# Substitutions in a minibinder against a peptidoglycan-binding protein

The target is a peptidoglycan-binding protein from Rhodobacterales.

Target sequence: MRAIAMFLFLALSTPITAQSVTQSEIIQVQGLLADMGYRAEVGSVDGVMGPGTSTAISAFQRDMGKRVTGQPSAELIVQLRRLHGHGWDRGKVLATGPSFDCDRASSPAEKGICSDARLSRRDRDVAKSYAAALARSSQKDSVRASQREWIGRRNSCGGDIRCLDNAMTGQISILGRF

Starting binder: MSEKDRFLDALEAGIRRLPPGEPTDVLQAFNQRIFAADDDSEEFEILRAQVILYARRSGLDDIREALRRV

This is the structural model for those sequences.
């Protein structure tokens, strides 16, 4: 009779440990959050997790609609690096160029507008007319519907400069009647 | 109503309360970019974050709160 040695293999369910965040990564988190508008919470950029850094992370997570943990994580670092890479502070550039980000221009029409200073200014004039129509009109849905149709007409021009300029003139006229 | 459409409604409501000037011009530029973006796109996700961060840095706390609750 063989004695059954019951080897209880405890499956060591190692908890899935959160990826360790390095001191240099904490410095980067603190610096990016401070620059993005959480400086009062962050305090010092020193690579030390403290109540200020935890508060800043929580505020950022809340603003972004993420689960609020107040803790650094690989997910947080990826998100902050992505926002840094896309230029989280590009708002002023958007207001002085055409109504879209030329670094992210994706259609032939957008690329054509970005390469032509007059078309860039004319596209901004459409944007100003749209803003004025929104401010004036009680029928916001009609103004939005007009602008949606405009984006389609603009994009159907491709890079044709005359088509683009004519479409911009037409949309300014339509928006002026709201 | 899509999440993008609710976000645009909140942004447009915030813009109506602003005087003429740089914050208004910047928020209108974001409004048009978000309007053109596809629902649930990476482009919309980045623009949403960018406009909320702009509002925070510019001290537009009422607008920031309205946008984050969408």
């Amino acid at each position: 009779m063989r004695a059954i040695a019951m080897f209880l293999f405890l499956a060591l369910s190692t908890p899935i440990t959160a990826q360790s965040v390095t001191q240099s990564e904490i410095i980067q988190v603190q610096g990016l959050l401070a620059d993005m508008g959480y400086r009062a919470e962050v305090g010092s950029v020193d690579g030390v997790m403290g109540p200020g850094t935890s508060t800043a992370i929580s505020a950022f997570q809340r603003d972004m609609g993420k689960r609020v943990t107040g803790q650094p994580s690989a997910e947080l670092i990826v998100q902050l690096r992505r926002l840094h890479g896309h230029g989280w502070d590009r708002g002023k550039v958007l207001a002085t160029g055409p109504s879209f980000d030329c670094d992210r221009a994706s259609s032939p029409a957008e690329k054509g507008i970005c390469s032509d200073a007059r078309l860039s200014r004319r596209d901004r004039d459409v944007a100003k007319s749209y803003a004025a129509a929104l401010a004036r009109s009680s029928q916001k849905d009609s103004v939005r519907a007009s602008q949606r149709e405009w984006i389609g007409r603009r994009n159907s021009c491709g890079g044709d400069i005359r088509c683009l300029d004519n479409a911009m003139t037409g949309q300014i006229s339509i928006l002026g009647r709201f | 109503m899509s999440e993008k459409d609710r976000f645009l409604d909140a942004l447009e409501a915030g813009i109506r309360r602003l005087p003429p000037g740089e914050p208004t011009d910047v928020l209108q530029a974001f409004n048009q970019r978000i309007f053109a973006a596809d629902d649930d796109s990476e482009e919309f996700e980045i623009l949403r974050a960018q406009v909320i961060l702009y509002a925070r840095r510019s001290g537009l706390d009422d607008i920031r709160e309205a946008l984050r609750r969408v």

All structures and binding effects here come from computation, not experiment.

## Trial 1: p.Val26Phe, p.Ala36Ile, p.Glu42Leu, p.Arg68Trp

These binder substitutions give a predicted loss against the starting design, which remains the reference. Phe26 moves from target Gly91 to Arg90 and Val93, while neighbouring binder residues lose target Leu94. Ile36 gains contact with target Ile151, but Leu42 only grazes target Arg82, and Trp68 loosens from target Arg62 and Asp63. Larger hydrophobic side chains do not guarantee closer packing.

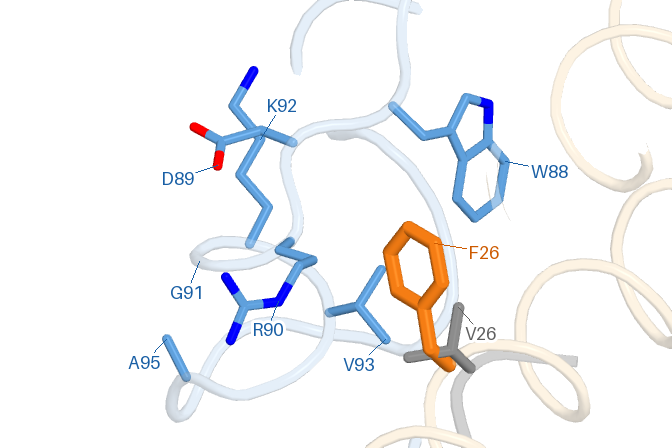
The binder's p.Val26Phe near target Arg90, Gly91 and Val93, with the old side chain gray, the new orange and target residues blue. In every panel, a dashed line is a polar contact in that particular model; the text follows the consensus of the predictions, so the two can differ.

## Trial 2: p.Ile52Gln, p.Arg64His

The pair is predicted to impair binding greatly. Ile52 lies against target Asp63 and Met64, which polar Gln52 scarcely reaches. His64 replaces arginine's salt bridge to target Asp63 with a hydrogen bond and packing. Either change could contribute.

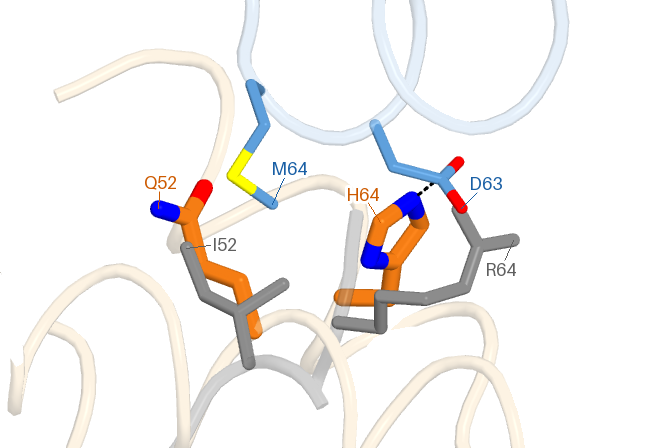
Substitutions p.Ile52Gln and p.Arg64His beside target Asp63 and Met64.

## Trial 3: p.Phe30Tyr, p.Arg33Glu, p.Arg57Lys

This variant comes out ahead in the prediction and becomes the reference. Glu33 keeps arginine's contact with target Phe100, adding a salt bridge to target Arg90 and a hydrogen bond to the target's Asp101 backbone. The charge reversal plausibly suits this site, though it is not tested alone. Tyr30 retains target Leu94 but loses Gly91, and Lys57 preserves the hydrogen bond to the target's Asp35 backbone.

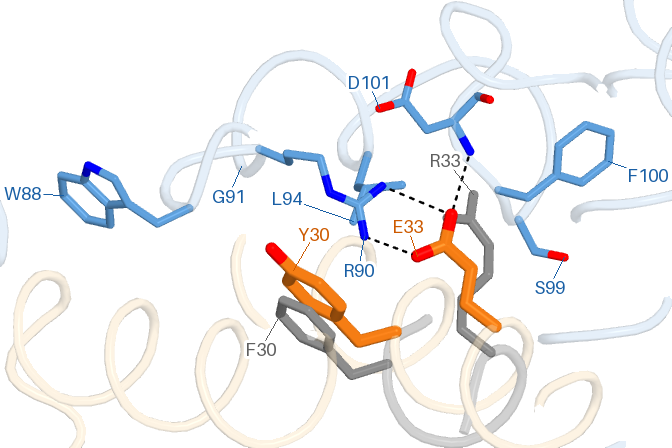
Substitutions p.Arg33Glu and p.Phe30Tyr with target Arg90, Leu94, Phe100 and Asp101.

## Trial 4: p.Ala29Ser, p.Gln32Ala

The result is a predicted loss. Ser29 adds hydrogen bonds to target Arg90 and the Ser99 backbone. Ala32, however, gives up glutamine's hydrogen bond to target Gln147 and its packing against Ser99 and Ala127, which may outweigh those additions.

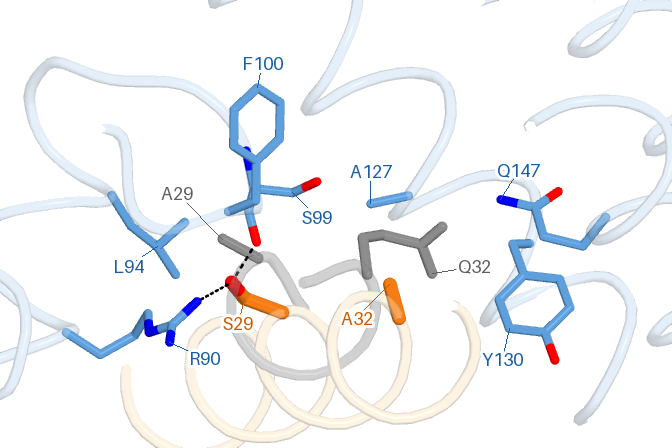
Substitutions p.Ala29Ser and p.Gln32Ala with target Arg90, Ser99, Ala127 and Gln147.

## Trial 5: p.Glu42Trp, p.Gln50Trp, p.Leu53Tyr, p.Arg56Asn

A large predicted loss follows, and the binder cannot be placed reliably. In the reference, Glu42 pairs with target Arg82, Arg56 pairs with target Glu41 and Asp63, and Gln50 and Leu53 rest against target Trp88. Removing salt bridges while crowding the third helix with aromatic rings is a possible explanation.

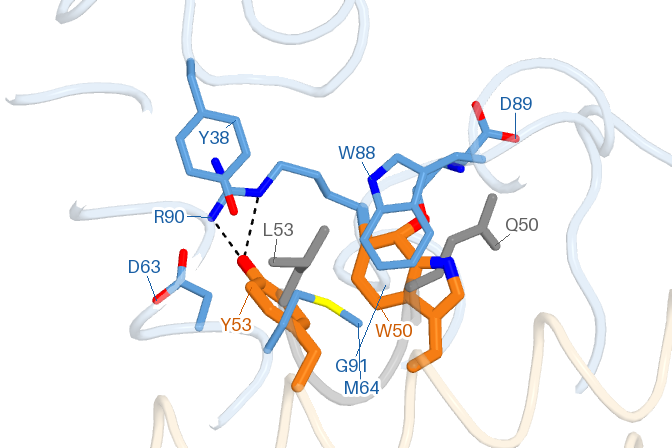
Substitutions p.Gln50Trp and p.Leu53Tyr near target Tyr38, Met64 and Trp88.

## Trial 6: p.Gln28Ile, p.Ile63Val

These substitutions are predicted to improve binding and are carried forward. Gln28 touches target Ala131, whereas Ile28 also covers Ala127, a good chemical match for two exposed methyl groups. Binder position 63 has no stable target contact in either form, so Ile28 is the likelier contributor.

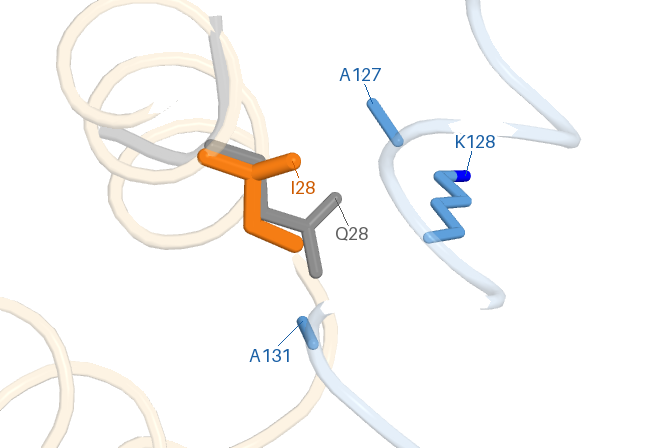
Substitution p.Gln28Ile beside target Ala127, Lys128 and Ala131.

## Trial 7: p.Asp25Glu, p.Tyr30Ala, p.Glu33Phe, p.Arg48Gly

The variant falls behind in the prediction. Phe33 spreads over target Leu94 and Ser99 to Asp101, but forfeits glutamate's salt bridge and hydrogen bond. Ala30 loses tyrosine's contact with target Arg90, leaving that arginine without either partner. Gly48 drops a hydrogen bond to the target's Met64 backbone, while Glu25 retains the salt bridge to target Lys128.

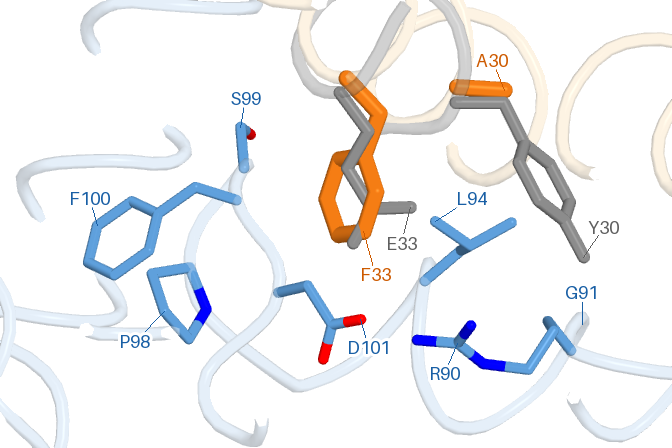
Substitutions p.Glu33Phe and p.Tyr30Ala with target Arg90, Leu94 and Phe100.

## Trial 8: p.Ala29Ser, p.Glu43Arg, p.Leu53Ala

Together these are predicted to impair binding. Leu53 fills a hydrophobic patch of target Met36, Tyr38, Met64 and Trp88, of which Ala53 reaches only Trp88. Arg43 brings positive charge near target Arg90 and Arg104, where glutamate made no lasting contact. Ser29 again bonds to the target's Ser99 backbone.

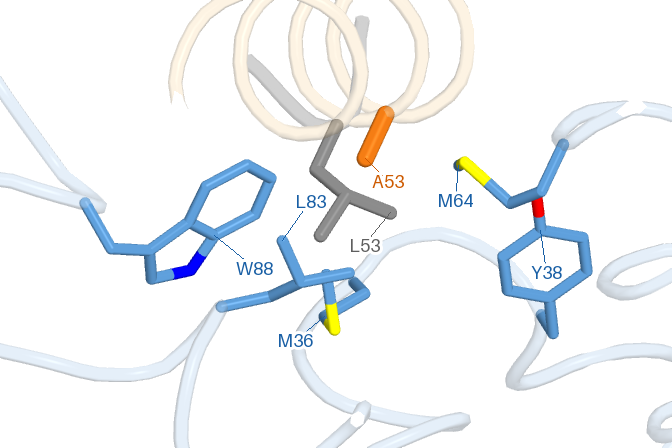
Substitution p.Leu53Ala among target Met36, Tyr38, Met64 and Trp88.

## Trial 9: p.Ala29Ser, p.Leu53Ala

This pair also gives a predicted loss, so Arg43 is not needed for the previous setback. Ser29 bonds to target Arg90 and Ser99, but Ala53 again keeps only target Trp88. In this background, the hydrogen bonds apparently fail to offset the lost packing.

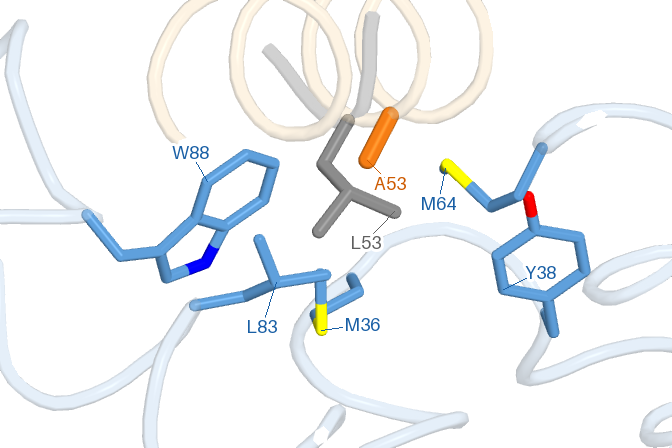
Substitution p.Leu53Ala with target Met36, Tyr38, Leu83 and Trp88.

## Trial 10: p.Ala29Ser, p.Ala49Gly, p.Leu53Ala, p.Arg64His

The combination yields a predicted gain and becomes the reference. It differs from trial 9 only by Gly49 and His64, which jointly reverse the outcome. Gly49 relinquishes most of alanine's contact with target Met64 and Leu83, yet Ala53 now reaches target Met36 as well as Trp88, and Gln50 lies against target Leu83. Small residues at 49 and 53 may let the helix settle closer.

Ser29 keeps its hydrogen bonds, and His64 trades the salt bridge to target Asp63 for a hydrogen bond. Its tolerance here casts suspicion on Gln52 in trial 2.

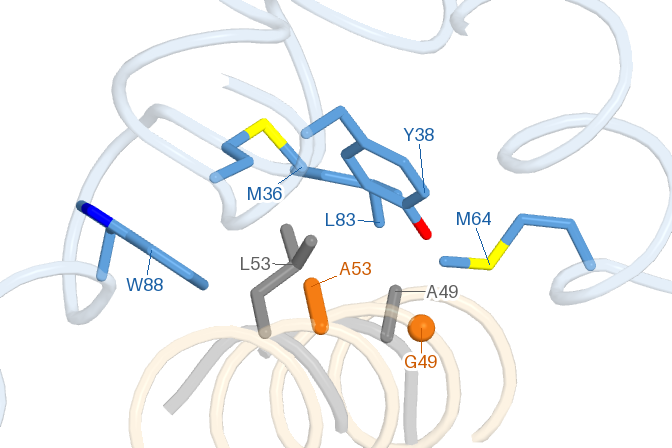
Substitutions p.Leu53Ala and p.Ala49Gly facing target Met36, Met64, Leu83 and Trp88.

## Trial 11: p.Tyr30Asn, p.Ala53Met

The prediction puts this variant behind. Met53 adds target Tyr38, Met64 and Leu83 but loses Trp88. Asn30 hydrogen-bonds to target Arg90 in place of tyrosine's packing, and binder Ser29 loses its hydrogen bonds. Either substitution might disturb the fit.

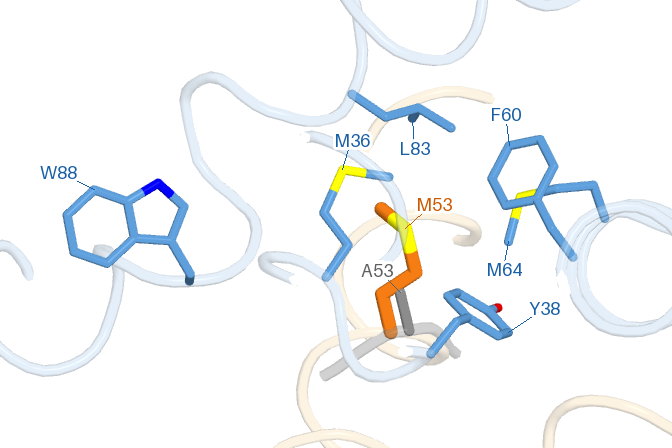
Substitution p.Ala53Met among target Met36, Tyr38, Met64, Leu83 and Trp88.

## Trial 12: p.Glu22Leu, p.Ala53Phe

Here the predicted loss is large. Leu22 contacts target Gly91 more closely than glutamate does, and Phe53 adds target Met64 and Leu83. However, binder Gln50 loses its hydrogen bonds to the target's Leu83 and His86 backbone, suggesting that the ring displaces the helix.

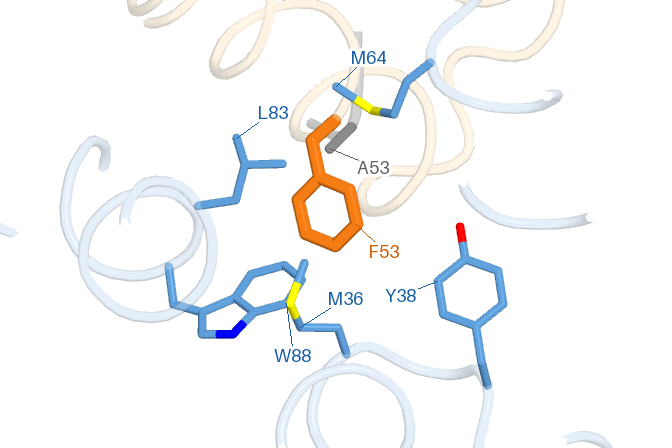
Substitution p.Ala53Phe among target Met36, Met64, Leu83 and Trp88.

## Trial 13: p.Asp25Ala, p.Ala36Leu, p.Arg48Lys

These substitutions are predicted to impair binding. Ala25 removes the salt bridge to target Lys128. Leu36 gains target Ile151, but binder Phe35 loses it, so one contact merely replaces another. Neither arginine nor lysine at 48 engages the target steadily.

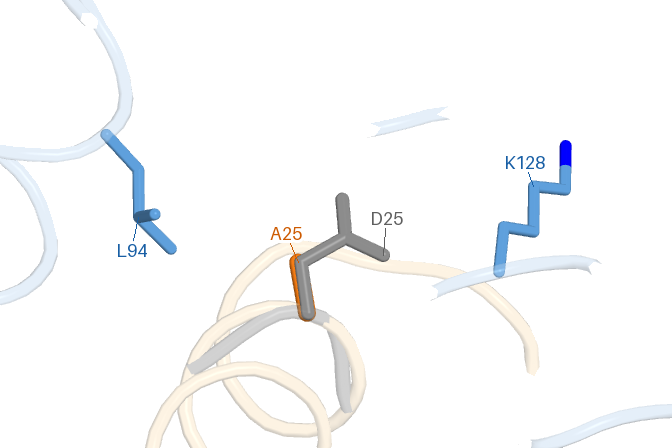
Substitution p.Asp25Ala near target Leu94 and Lys128.

## Trial 14: p.Asp25Trp, p.Lys57Asn, p.His64Lys

This variant comes out far behind in the prediction. Trp25 lies broadly against target Ala95, Ser99, Arg124, Ala127 and Lys128, but cannot form aspartate's salt bridge. Asn57 keeps the backbone hydrogen bond to target Asp35 while losing that salt bridge too. Lys64 fails to hold target Asp63, and Ser29 loses its hydrogen bonds. The added surface seems a poor exchange for these polar interactions.

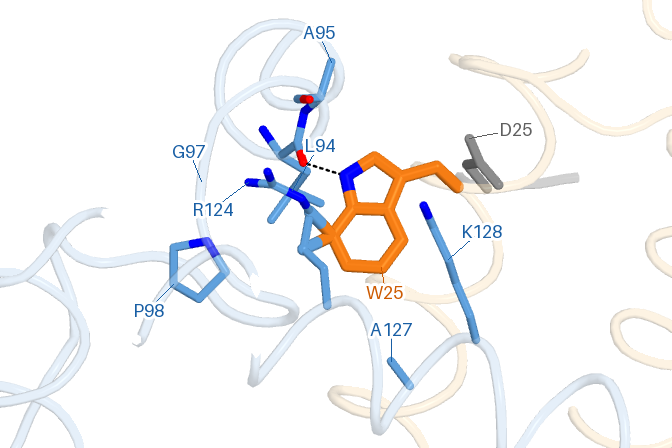
Substitution p.Asp25Trp with target Leu94, Ala95, Arg124 and Lys128.

## Trial 15: p.Ile28Leu, p.Ser29Asp, p.Arg56Ile, p.Arg68Ala

The outcome is a large predicted loss, with no dependable binding arrangement. Isoleucine cannot reproduce Arg56's salt bridges to target Glu41 and Asp63 or its hydrogen bond to the Gly37 backbone. As in trial 5, losing this arginine is a plausible cause. The other changes, which affect residues contacting target Ala127, Ser99 and Asp63, may also matter.

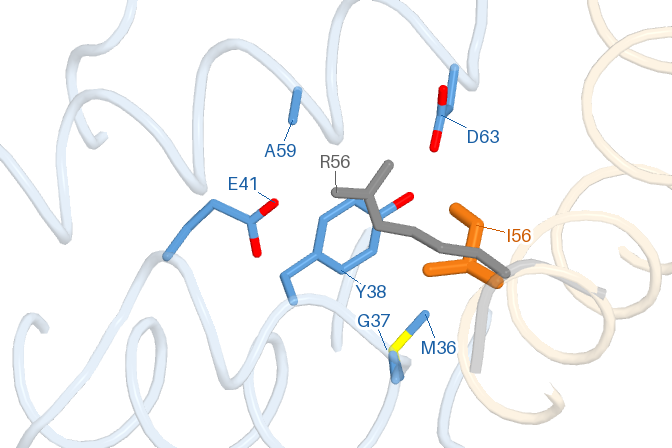
Substitution p.Arg56Ile, overlaid on the reference pose, near target Gly37, Glu41 and Asp63.

## Trial 16: p.Glu12Asp, p.Asp25Glu, p.Arg48Asn, p.Ala53Thr

These give a predicted loss. Glu25 keeps its charge but here loses the salt bridge to target Lys128, a possible cause. The other contacts explain little: Asp12 retains target Leu134 and Arg144 and gains a hydrogen bond to Tyr130, Thr53 adds target Tyr38, and position 48 remains unengaged.

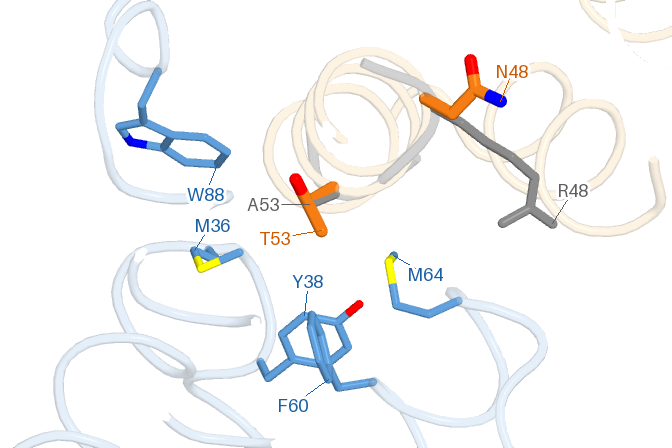
Substitutions p.Ala53Thr and p.Arg48Asn, shown with target Met36, Tyr38 and Trp88.

## What the predictions favor

The best design is that of trial 10, which also carries the substitutions of trials 3 and 6. It is predicted to bind far better than the start, with a confidently modelled interface.

Final binder: MSEKDRFLDALEAGIRRLPPGEPTDVLISYNQEIFAADDDSEEFEILRGQVIAYARKSGLDDVHEALRRV

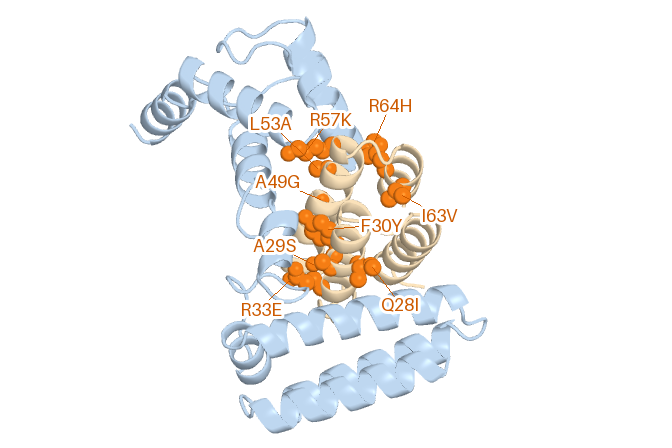
The final complex, with the target pale blue, the binder pale orange and substituted side chains as orange spheres.

On the binder's first two helices, the predictions favor acidic residues facing basic ones: Asp9 and Glu12 at target Arg144, Asp25 at target Lys128, and Glu33 at target Arg90. Ile28 covers target Ala127 and Ala131, Tyr30 rests against target Arg90, and Phe35, never varied, lies against target Arg144 to Ile151. Ser29 and Gln32 supply hydrogen bonds.

On the third helix, they favor basic Arg56 and Lys57 facing target Glu41, Asp63 and Asp35, hydrophobic Ile52 against target Met64, and Gln50 bonding to the target backbone. Small Gly49 and Ala53 are favored in combination with Ser29 and His64.

Changes to avoid, judging from these combined substitutions, are replacing Arg56, giving up salt bridges for hydrophobic bulk, and enlarging position 53 once Gly49 and His64 are in place.